User: The target is COP9 signalosome complex subunit 8, from jawed vertebrates, and the binder is a 64-residue minibinder.

Target: MPVCVMMAELDEKLLLQFETQELEAPGGIATPQVYSQLLVLYLLHNDMNNARYLWKRIPQAIKTANPEMAAIWAVGQRIWQRDFPGIYSAIAAYQWSESILPVMEALRESTRRRAYGLVAQAYTSISAEDFAAFVGYSVEEAVKGVVSHGWQADPNTRMIMPQKPDPPPVSLVPNEQQLARLTDYVAFLEN

Starting binder: PPKFREGSPEAEEFFFYAVNRSGKDYEEAKEELKELIKEYGDEYYLEHAEEFFEELKDAFDFFN

This is the structural model for those sequences.
């Protein structure tokens, strides 16, 4: 878990750096590298509104000259559609440049974790084929993983029975989120 | 056939997955979403159906 926190803080610094580079760009037009990094980082953070606004403001000549941007956007379209199998396919369909590949690998793993959690929360049973497609594994890999995590799998029906995850523990000590919500509530009352 | 947990708001993501990959126009997709909510959803989804339809419309407007 400390590695995941460090990765999130690094991603925030990188996003700020590229946003600053775009804002400071001569003539208001950033480089293809800056645009591509911003686009993929917005996708990684699930910031689809900023990803869409960025896509609309990139000059068409830059998009046409840099097909990797269209490939990144194709991944974003699948995210917006909730097309989990399509996300993995779109990531696999392109040979990413050295600067984009690490972010796409992070996006693939983030998408896998998100799909796993959604299936756990949404389904009492799901076919092994559908589950495997949602988490971007072969059926064999997907079934092996869920059995090792304590979910039941029935090889005769080819069904997986997800366990609903335990809810997060309730904190008895106020945290920043609780304090922010209290501040919002007080502001509402004074309205 | 898959089975959804009762009262799970996460089922919405899979309703949108099913509808968005269908290739239907917005009005056809809206009708399919209504049927999915009736068949697999619960009273929360029925009470908030207009919010789901606005989200569906936003998805169609995003690409068009």
């Amino acid at each position: 878990m400390p590695v995941c926190v460090m990765m999130a803080e690094l991603d925030e610094k990188l996003l700020l750096q590229f946003e600053t580079q775009e804002l400071e760009a001569p003539g208001g037009i950033a480089t293809p590298q800056v645009y591509s990094q911003l686009l993929v980082l917005y996708l990684l953070h699930n910031d689809m509104n900023n990803a869409r606004y960025l896509w609309k403001r990139i000059p068409q000549a830059i998009k046409t000259a840099n097909p990797e941007m269209a490939a990144i956007w194709a991944v974003g379209q699948r995210i917006w559609q909730r097309d989990f199998p399509g996300i993995y396919s779109a990531i696999a369909a392109y040979q990413w440049s050295e600067s984009i590949l690490p972010v796409m690998e992070a996006l693939r793993e983030s998408t896998r974790r998100r799909a796993y959690g959604l299936v756990a929360q949404a389904y009492t049973s799901i076919s092994a084929e559908d589950f495997a497609a949602f988490v971007g594994y072969s059926v064999e890999e997907a079934v092996k993983g869920v059995v090792s995590h304590g979910w039941q799998a029935d090889p005769n029906t080819r069904m997986i029975m997800p366990q609903k995850p335990d809810p997060p523990p309730v904190s008895l000590v106020p945290n920043e989120q609780q304090l922010a919500r209290l501040t919002d509530y007080v502001a509402f009352l004074e309205n | 056939p898959p089975k959804f947990r009762e009262g799970s708001p996460e089922a919405e993501e899979f309703f949108f997955y099913a509808v968005n990959r269908s290739g239907k126009d917005y009005e056809e997709a809206k009708e399919e979403l209504k049927e999915l909510i009736k068949e697999y959803g619960d009273e929360y989804y029925l009470e908030h159906a207009e919010e789901f339809f606005e989200e569906l419309k936003d998805a169609f407007d995003f690409f068009n």

Where does the binder sit?

Advisor: Its N-terminal loop runs along target residues A122 to S125. Its first helix covers a hydrophobic patch around the target's L118, Y123 and F134, while its third helix and tail lie near the target's W73, W80 and R82. All structures and binding effects here are computed predictions rather than measurements. Each step is compared with the baseline, the best design so far.

User: What does F4→W do in the binder's N-terminal loop?

Advisor: F4 rests against the target's A122 and Y123. With tryptophan, computed binding goes down. The variant has no reliable predicted placement, perhaps because the larger ring fits poorly.

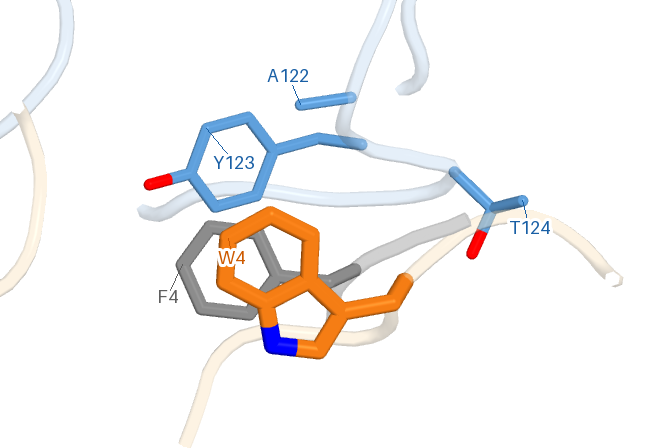
F4→W beside target A122, Y123 and T124, with the old side chain gray, the new one orange and target residues blue. Here and below, any dashes link polar atoms that lie close in one sampled model; only those that persist from model to model count as bonds in the text.

User: What about E13→L with F62→V?

Advisor: In helix 1, E13 forms a salt bridge with target R82 and touches L118. In helix 3, F62 lies against target R52, W73 and W80. This variant is less likely to bind, by the model, and cannot be placed with confidence. Losing the charge, the aromatic surface or both could be responsible.

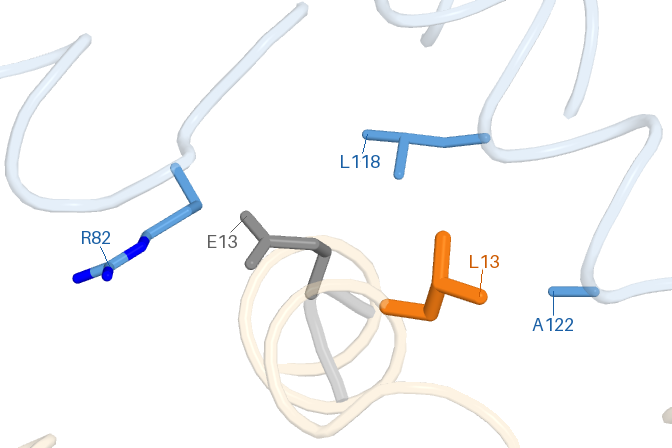
E13→L near target R82, L118 and A122.

User: And K3→R?

Advisor: K3 hydrogen-bonds through its backbone to target T124 and S125. The mutation is predicted to be tolerated, with no clear gain, so the baseline stays. The binder shifts but keeps those bonds, which presumably depend little on the side chain.

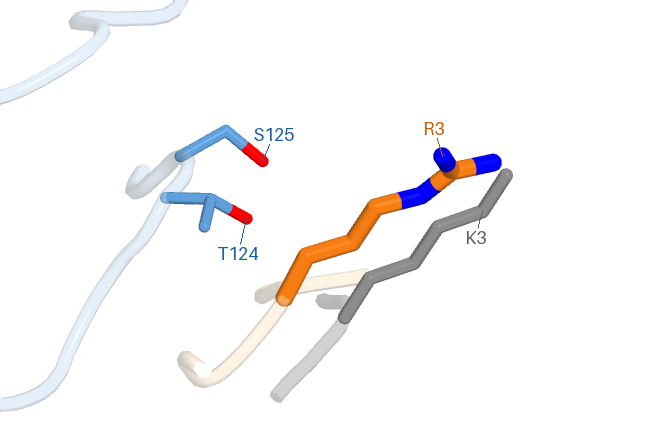
K3→R beside target T124 and S125, with the old binder laid onto the new pose.

User: How does A59→I fare in helix 3?

Advisor: A59 only grazes target W80. Computed binding goes up, and this becomes the baseline. Isoleucine reaches target W80 and R82, probably filling space that alanine leaves empty.

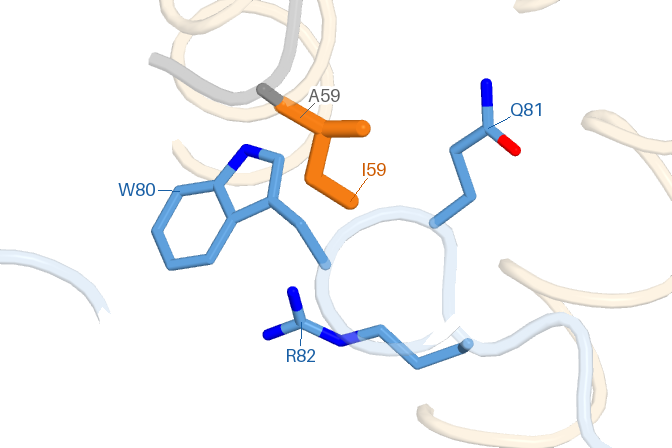
A59→I with target W80, Q81 and R82.

User: What happens with E10→D and F63→L?

Advisor: E10, in helix 1, lies along target L118, Q121 and A122; F63, in the tail, meets target Q77, W80 and Q81. The pair is predicted to be damaging. D10 retains only L118, and L63 loses W80. Binder Y17 also leaves target R82 and D83. A new salt bridge from binder R21 to target D130 apparently cannot offset the reduced packing.

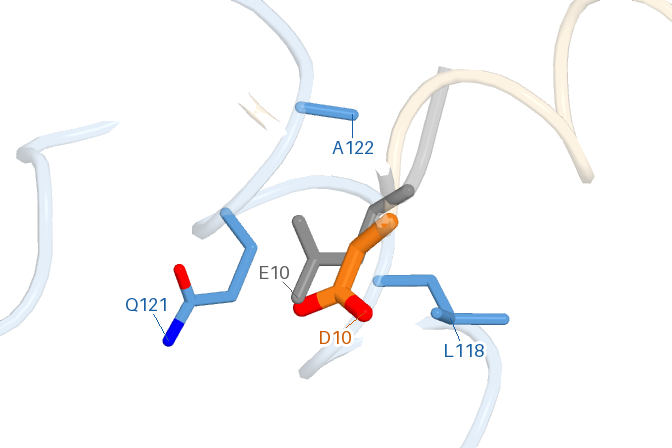
E10→D beside target L118, Q121 and A122.

User: And P2→S with F63→D?

Advisor: P2 touches target Y123, and F63 again starts against Q77, W80 and Q81. By the model, this design is more likely to bind, so both mutations carry forward. S2 keeps Y123 and hydrogen-bonds to the backbone of target S127, while D63 hydrogen-bonds to target W73 and Q77. The backbones of binder F62 and N64 gain bonds to target R52 and K56, respectively. Polar anchoring may help at either end, but this step cannot separate the two.

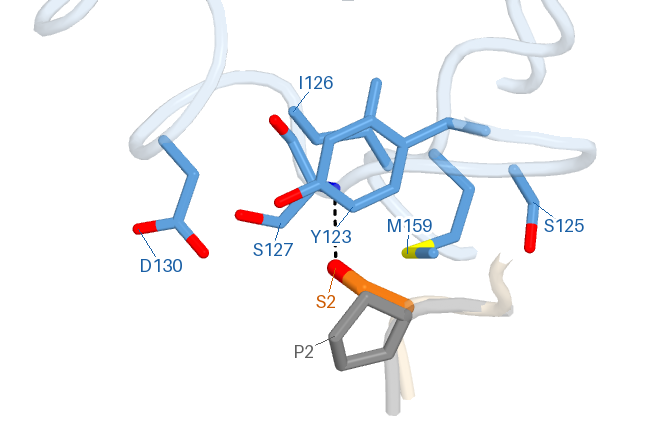
P2→S near target Y123, S125 and S127.

User: What does F14→L do in helix 1?

Advisor: F14 nestles among target F84, L118, V119, A122, Y123 and F134. Computed binding goes down. Leucine loses F84 and V119, and some contacts elsewhere disappear, including binder F16 with target R82. Although hydrophobic, leucine seems too small for this pocket.

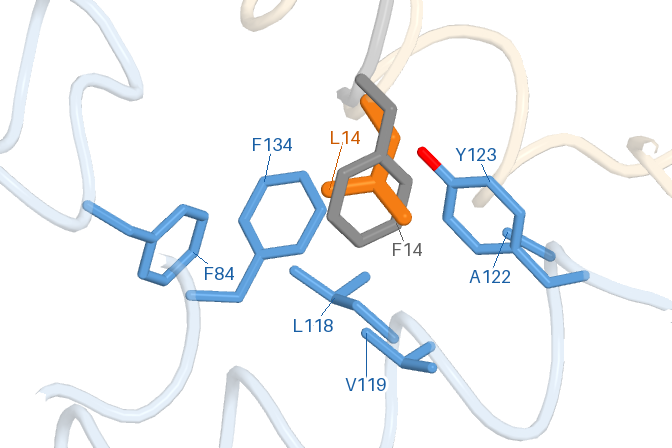
F14→L among target F84, L118, V119, Y123 and F134.

User: And F14→V?

Advisor: This replaces the same ring in the same pocket, and it is predicted to be severely damaging. Valine misses F134 as well as F84 and V119, and binder S8 loses its hydrogen bond to target Q121. The trend from phenylalanine through leucine to valine suggests that filling the pocket matters.

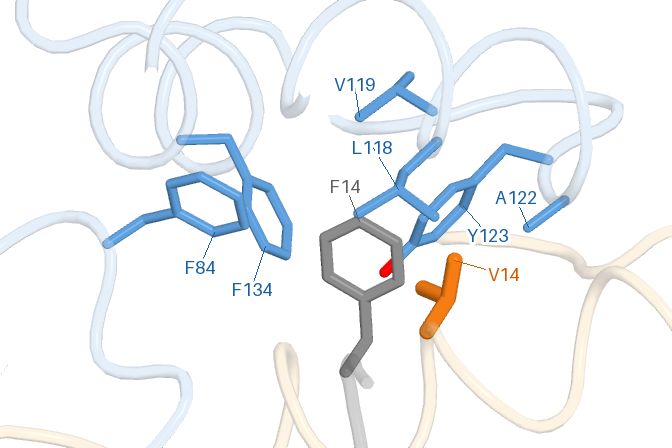
F14→V among target F84, L118, V119, Y123 and F134.

User: What about R5→E with F16→I?

Advisor: From the loop, R5 hydrogen-bonds to the target backbone at A120, Y123 and P162, and pairs its own backbone with A122. F16, in helix 1, leans on target R82. The variant is far less likely to bind, by the model, and has no dependable pose. Glutamate cannot donate arginine's side-chain hydrogen bonds, a plausible cause, though I16 may contribute.

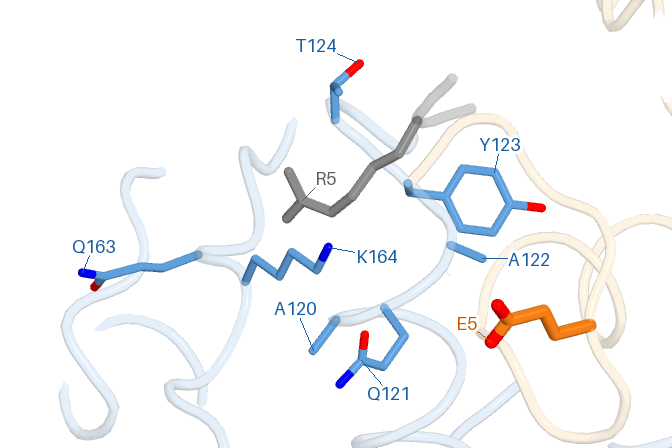
R5→E near target A120, Y123 and K164, with the variant laid onto the earlier design's pose.

User: How do E12→S and A18→Y fare?

Advisor: Both sit in helix 1, and neither original residue contacts the target consistently. The pair is predicted to be advantageous and joins the baseline. Y18 hydrogen-bonds to target D130, while S12 still has no steady partner. A few contacts lapse, including binder F62's backbone bond to target R52. Tyrosine's reach is the more visible explanation, but neither mutation is tested alone.

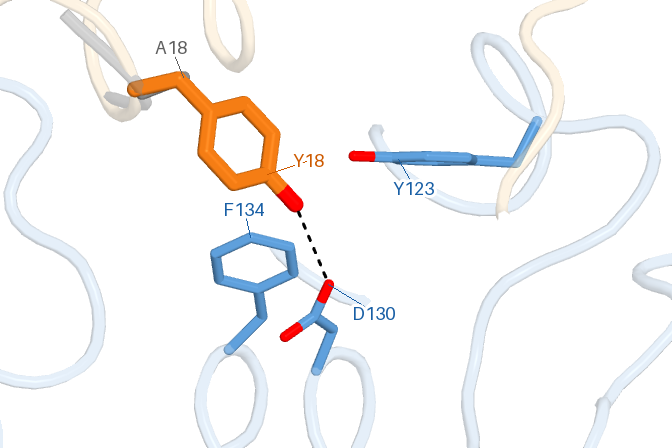
A18→Y with target Y123, D130 and F134.

User: And N20→L with N64→Q?

Advisor: N20, in helix 1, now just brushes target Q81, and the terminal N64 bonds through its backbone to target K56. Computed binding goes up, giving a new baseline. L20 settles against Q81 and Q64 keeps the K56 bond, although binder F14 loses target F84. Leucine's added packing may help, but the credit belongs to the pair.

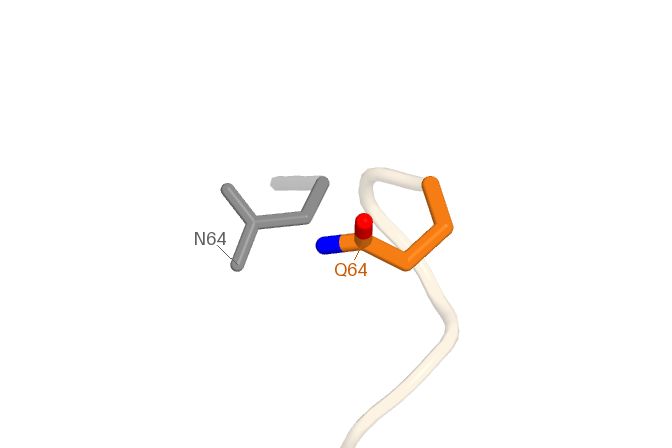
N64→Q, with no target residue close enough to be drawn.

User: What if S2→P and Q64→N restore those starting residues?

Advisor: S2 touches target Y123 and bonds to S127, while Q64 bonds to target K56. The model makes this variant less likely to bind. P2 keeps only Y123, and N64 hardly reaches K56. Either lost hydrogen bond could account for the decline.

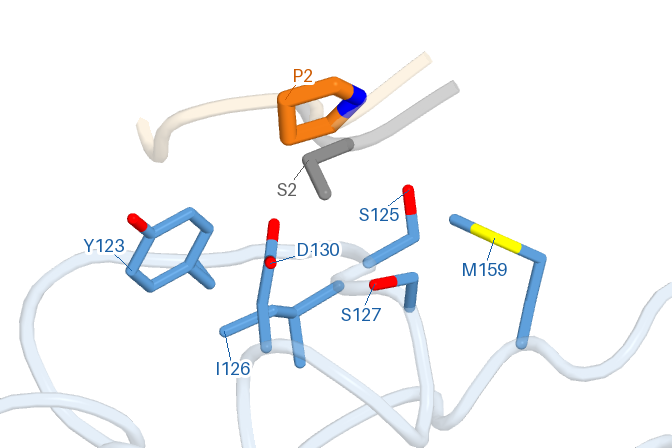
S2→P near target Y123, S125 and S127.

User: What do E55→W and I59→Q do in helix 3?

Advisor: E55 forms a salt bridge with target R82, and I59 sits against target W80, Q81 and R82. Computed binding goes down sharply. W55 touches R82 without pairing its charge, and Q59 keeps only W80, to which it hydrogen-bonds. The binder shifts, and its Q64 releases target K56. The new contacts seem a poor exchange for the salt bridge and hydrophobic fit.

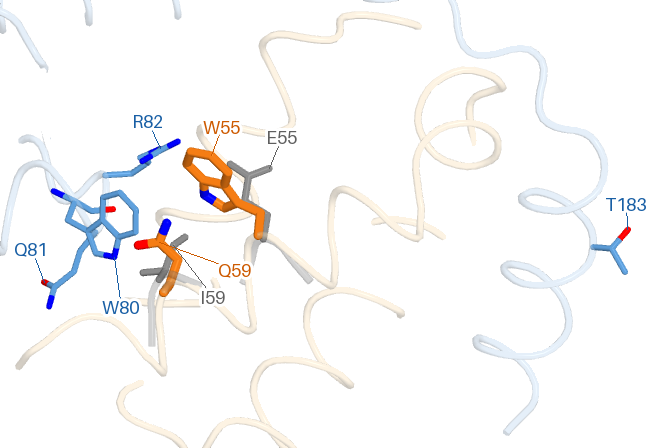
I59→Q and E55→W around target W80, Q81, R82 and T183.

User: And S2→F with R5→E?

Advisor: Both original side chains bond to the target backbone, S2 at S127 and R5 at A120, Y123 and P162. Together the mutations are predicted to be very damaging, and no trustworthy placement emerges. Both steps containing R5→E fare badly, which implicates the arginine's loss without isolating it.

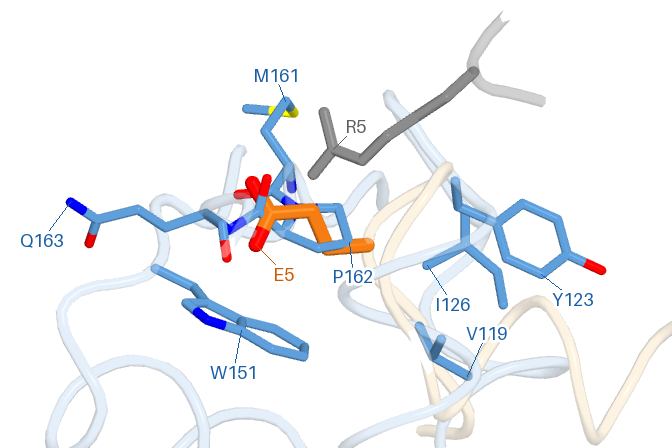
R5→E near target Y123, P162 and Q163, with the variant laid onto the earlier design's pose.

User: What about S2→F alone?

Advisor: S2 again starts with target Y123 and S127. Computed binding goes down, though less steeply than with R5→E included. Phenylalanine touches Y123 but, like proline, lacks the hydroxyl for the S127 bond, which may be why serine is preferred.

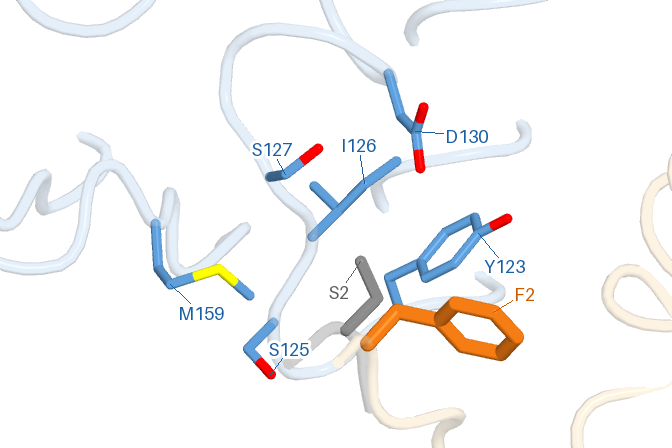
S2→F near target Y123, S125 and S127.

User: How does F4→V fare?

Advisor: F4 still lies on target A122 and Y123. With valine the design is less likely to bind, by the model. V4 loses A122, although binder K3 gains a backbone bond to target S125 and binder Y18 reaches target F134. Since tryptophan also falls short, phenylalanine's size appears to suit this spot.

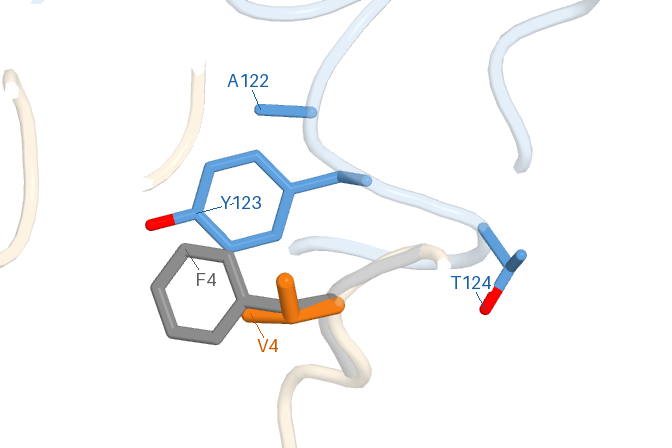
F4→V beside target A122, Y123 and T124.

User: Which design is best overall?

Advisor: The baseline carrying P2→S, E12→S, A18→Y, N20→L, A59→I, F63→D and N64→Q. By the model, it is far more likely to bind than the start, and its interface is predicted with confidence.

Its sequence: PSKFREGSPEASEFFFYYVLRSGKDYEEAKEELKELIKEYGDEYYLEHAEEFFEELKDIFDFDQ

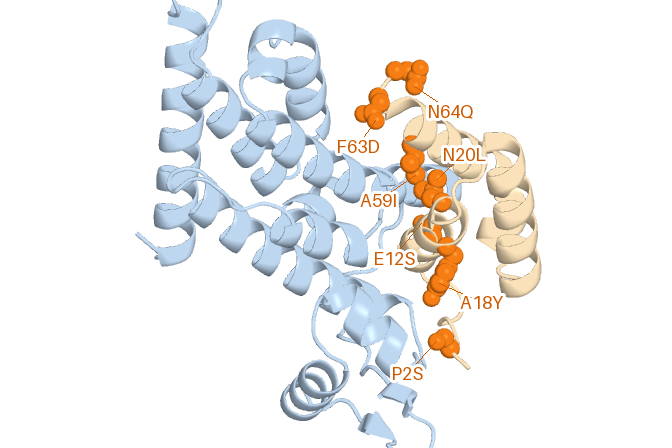
The whole final complex, with the target pale blue, the binder pale orange and side chains that differ from the start as orange spheres.

User: So what does this target want from a binder?

Advisor: In the binder's N-terminal loop, the predictions favor a small hydrogen-bonding serine at 2, phenylalanine at 4 and arginine at 5 to bond with the target backbone. Position 3 works through its own backbone and accepts lysine or arginine.

In the helices, they favor a pocket-filling aromatic ring at 14 and a branched hydrophobic residue at 59, against target W80. With evidence only from paired mutations, they also favor glutamates at 13 and 55 around target R82, tyrosine at 18 toward target D130, leucine at 20, phenylalanine at 62 and a polar tail of D63 and Q64.

They argue against shrinking binder F14, making F4 larger or smaller, and removing the hydroxyl at 2. Reversing the charge at 5 and giving up the salt bridges to target R82 are probably also best avoided.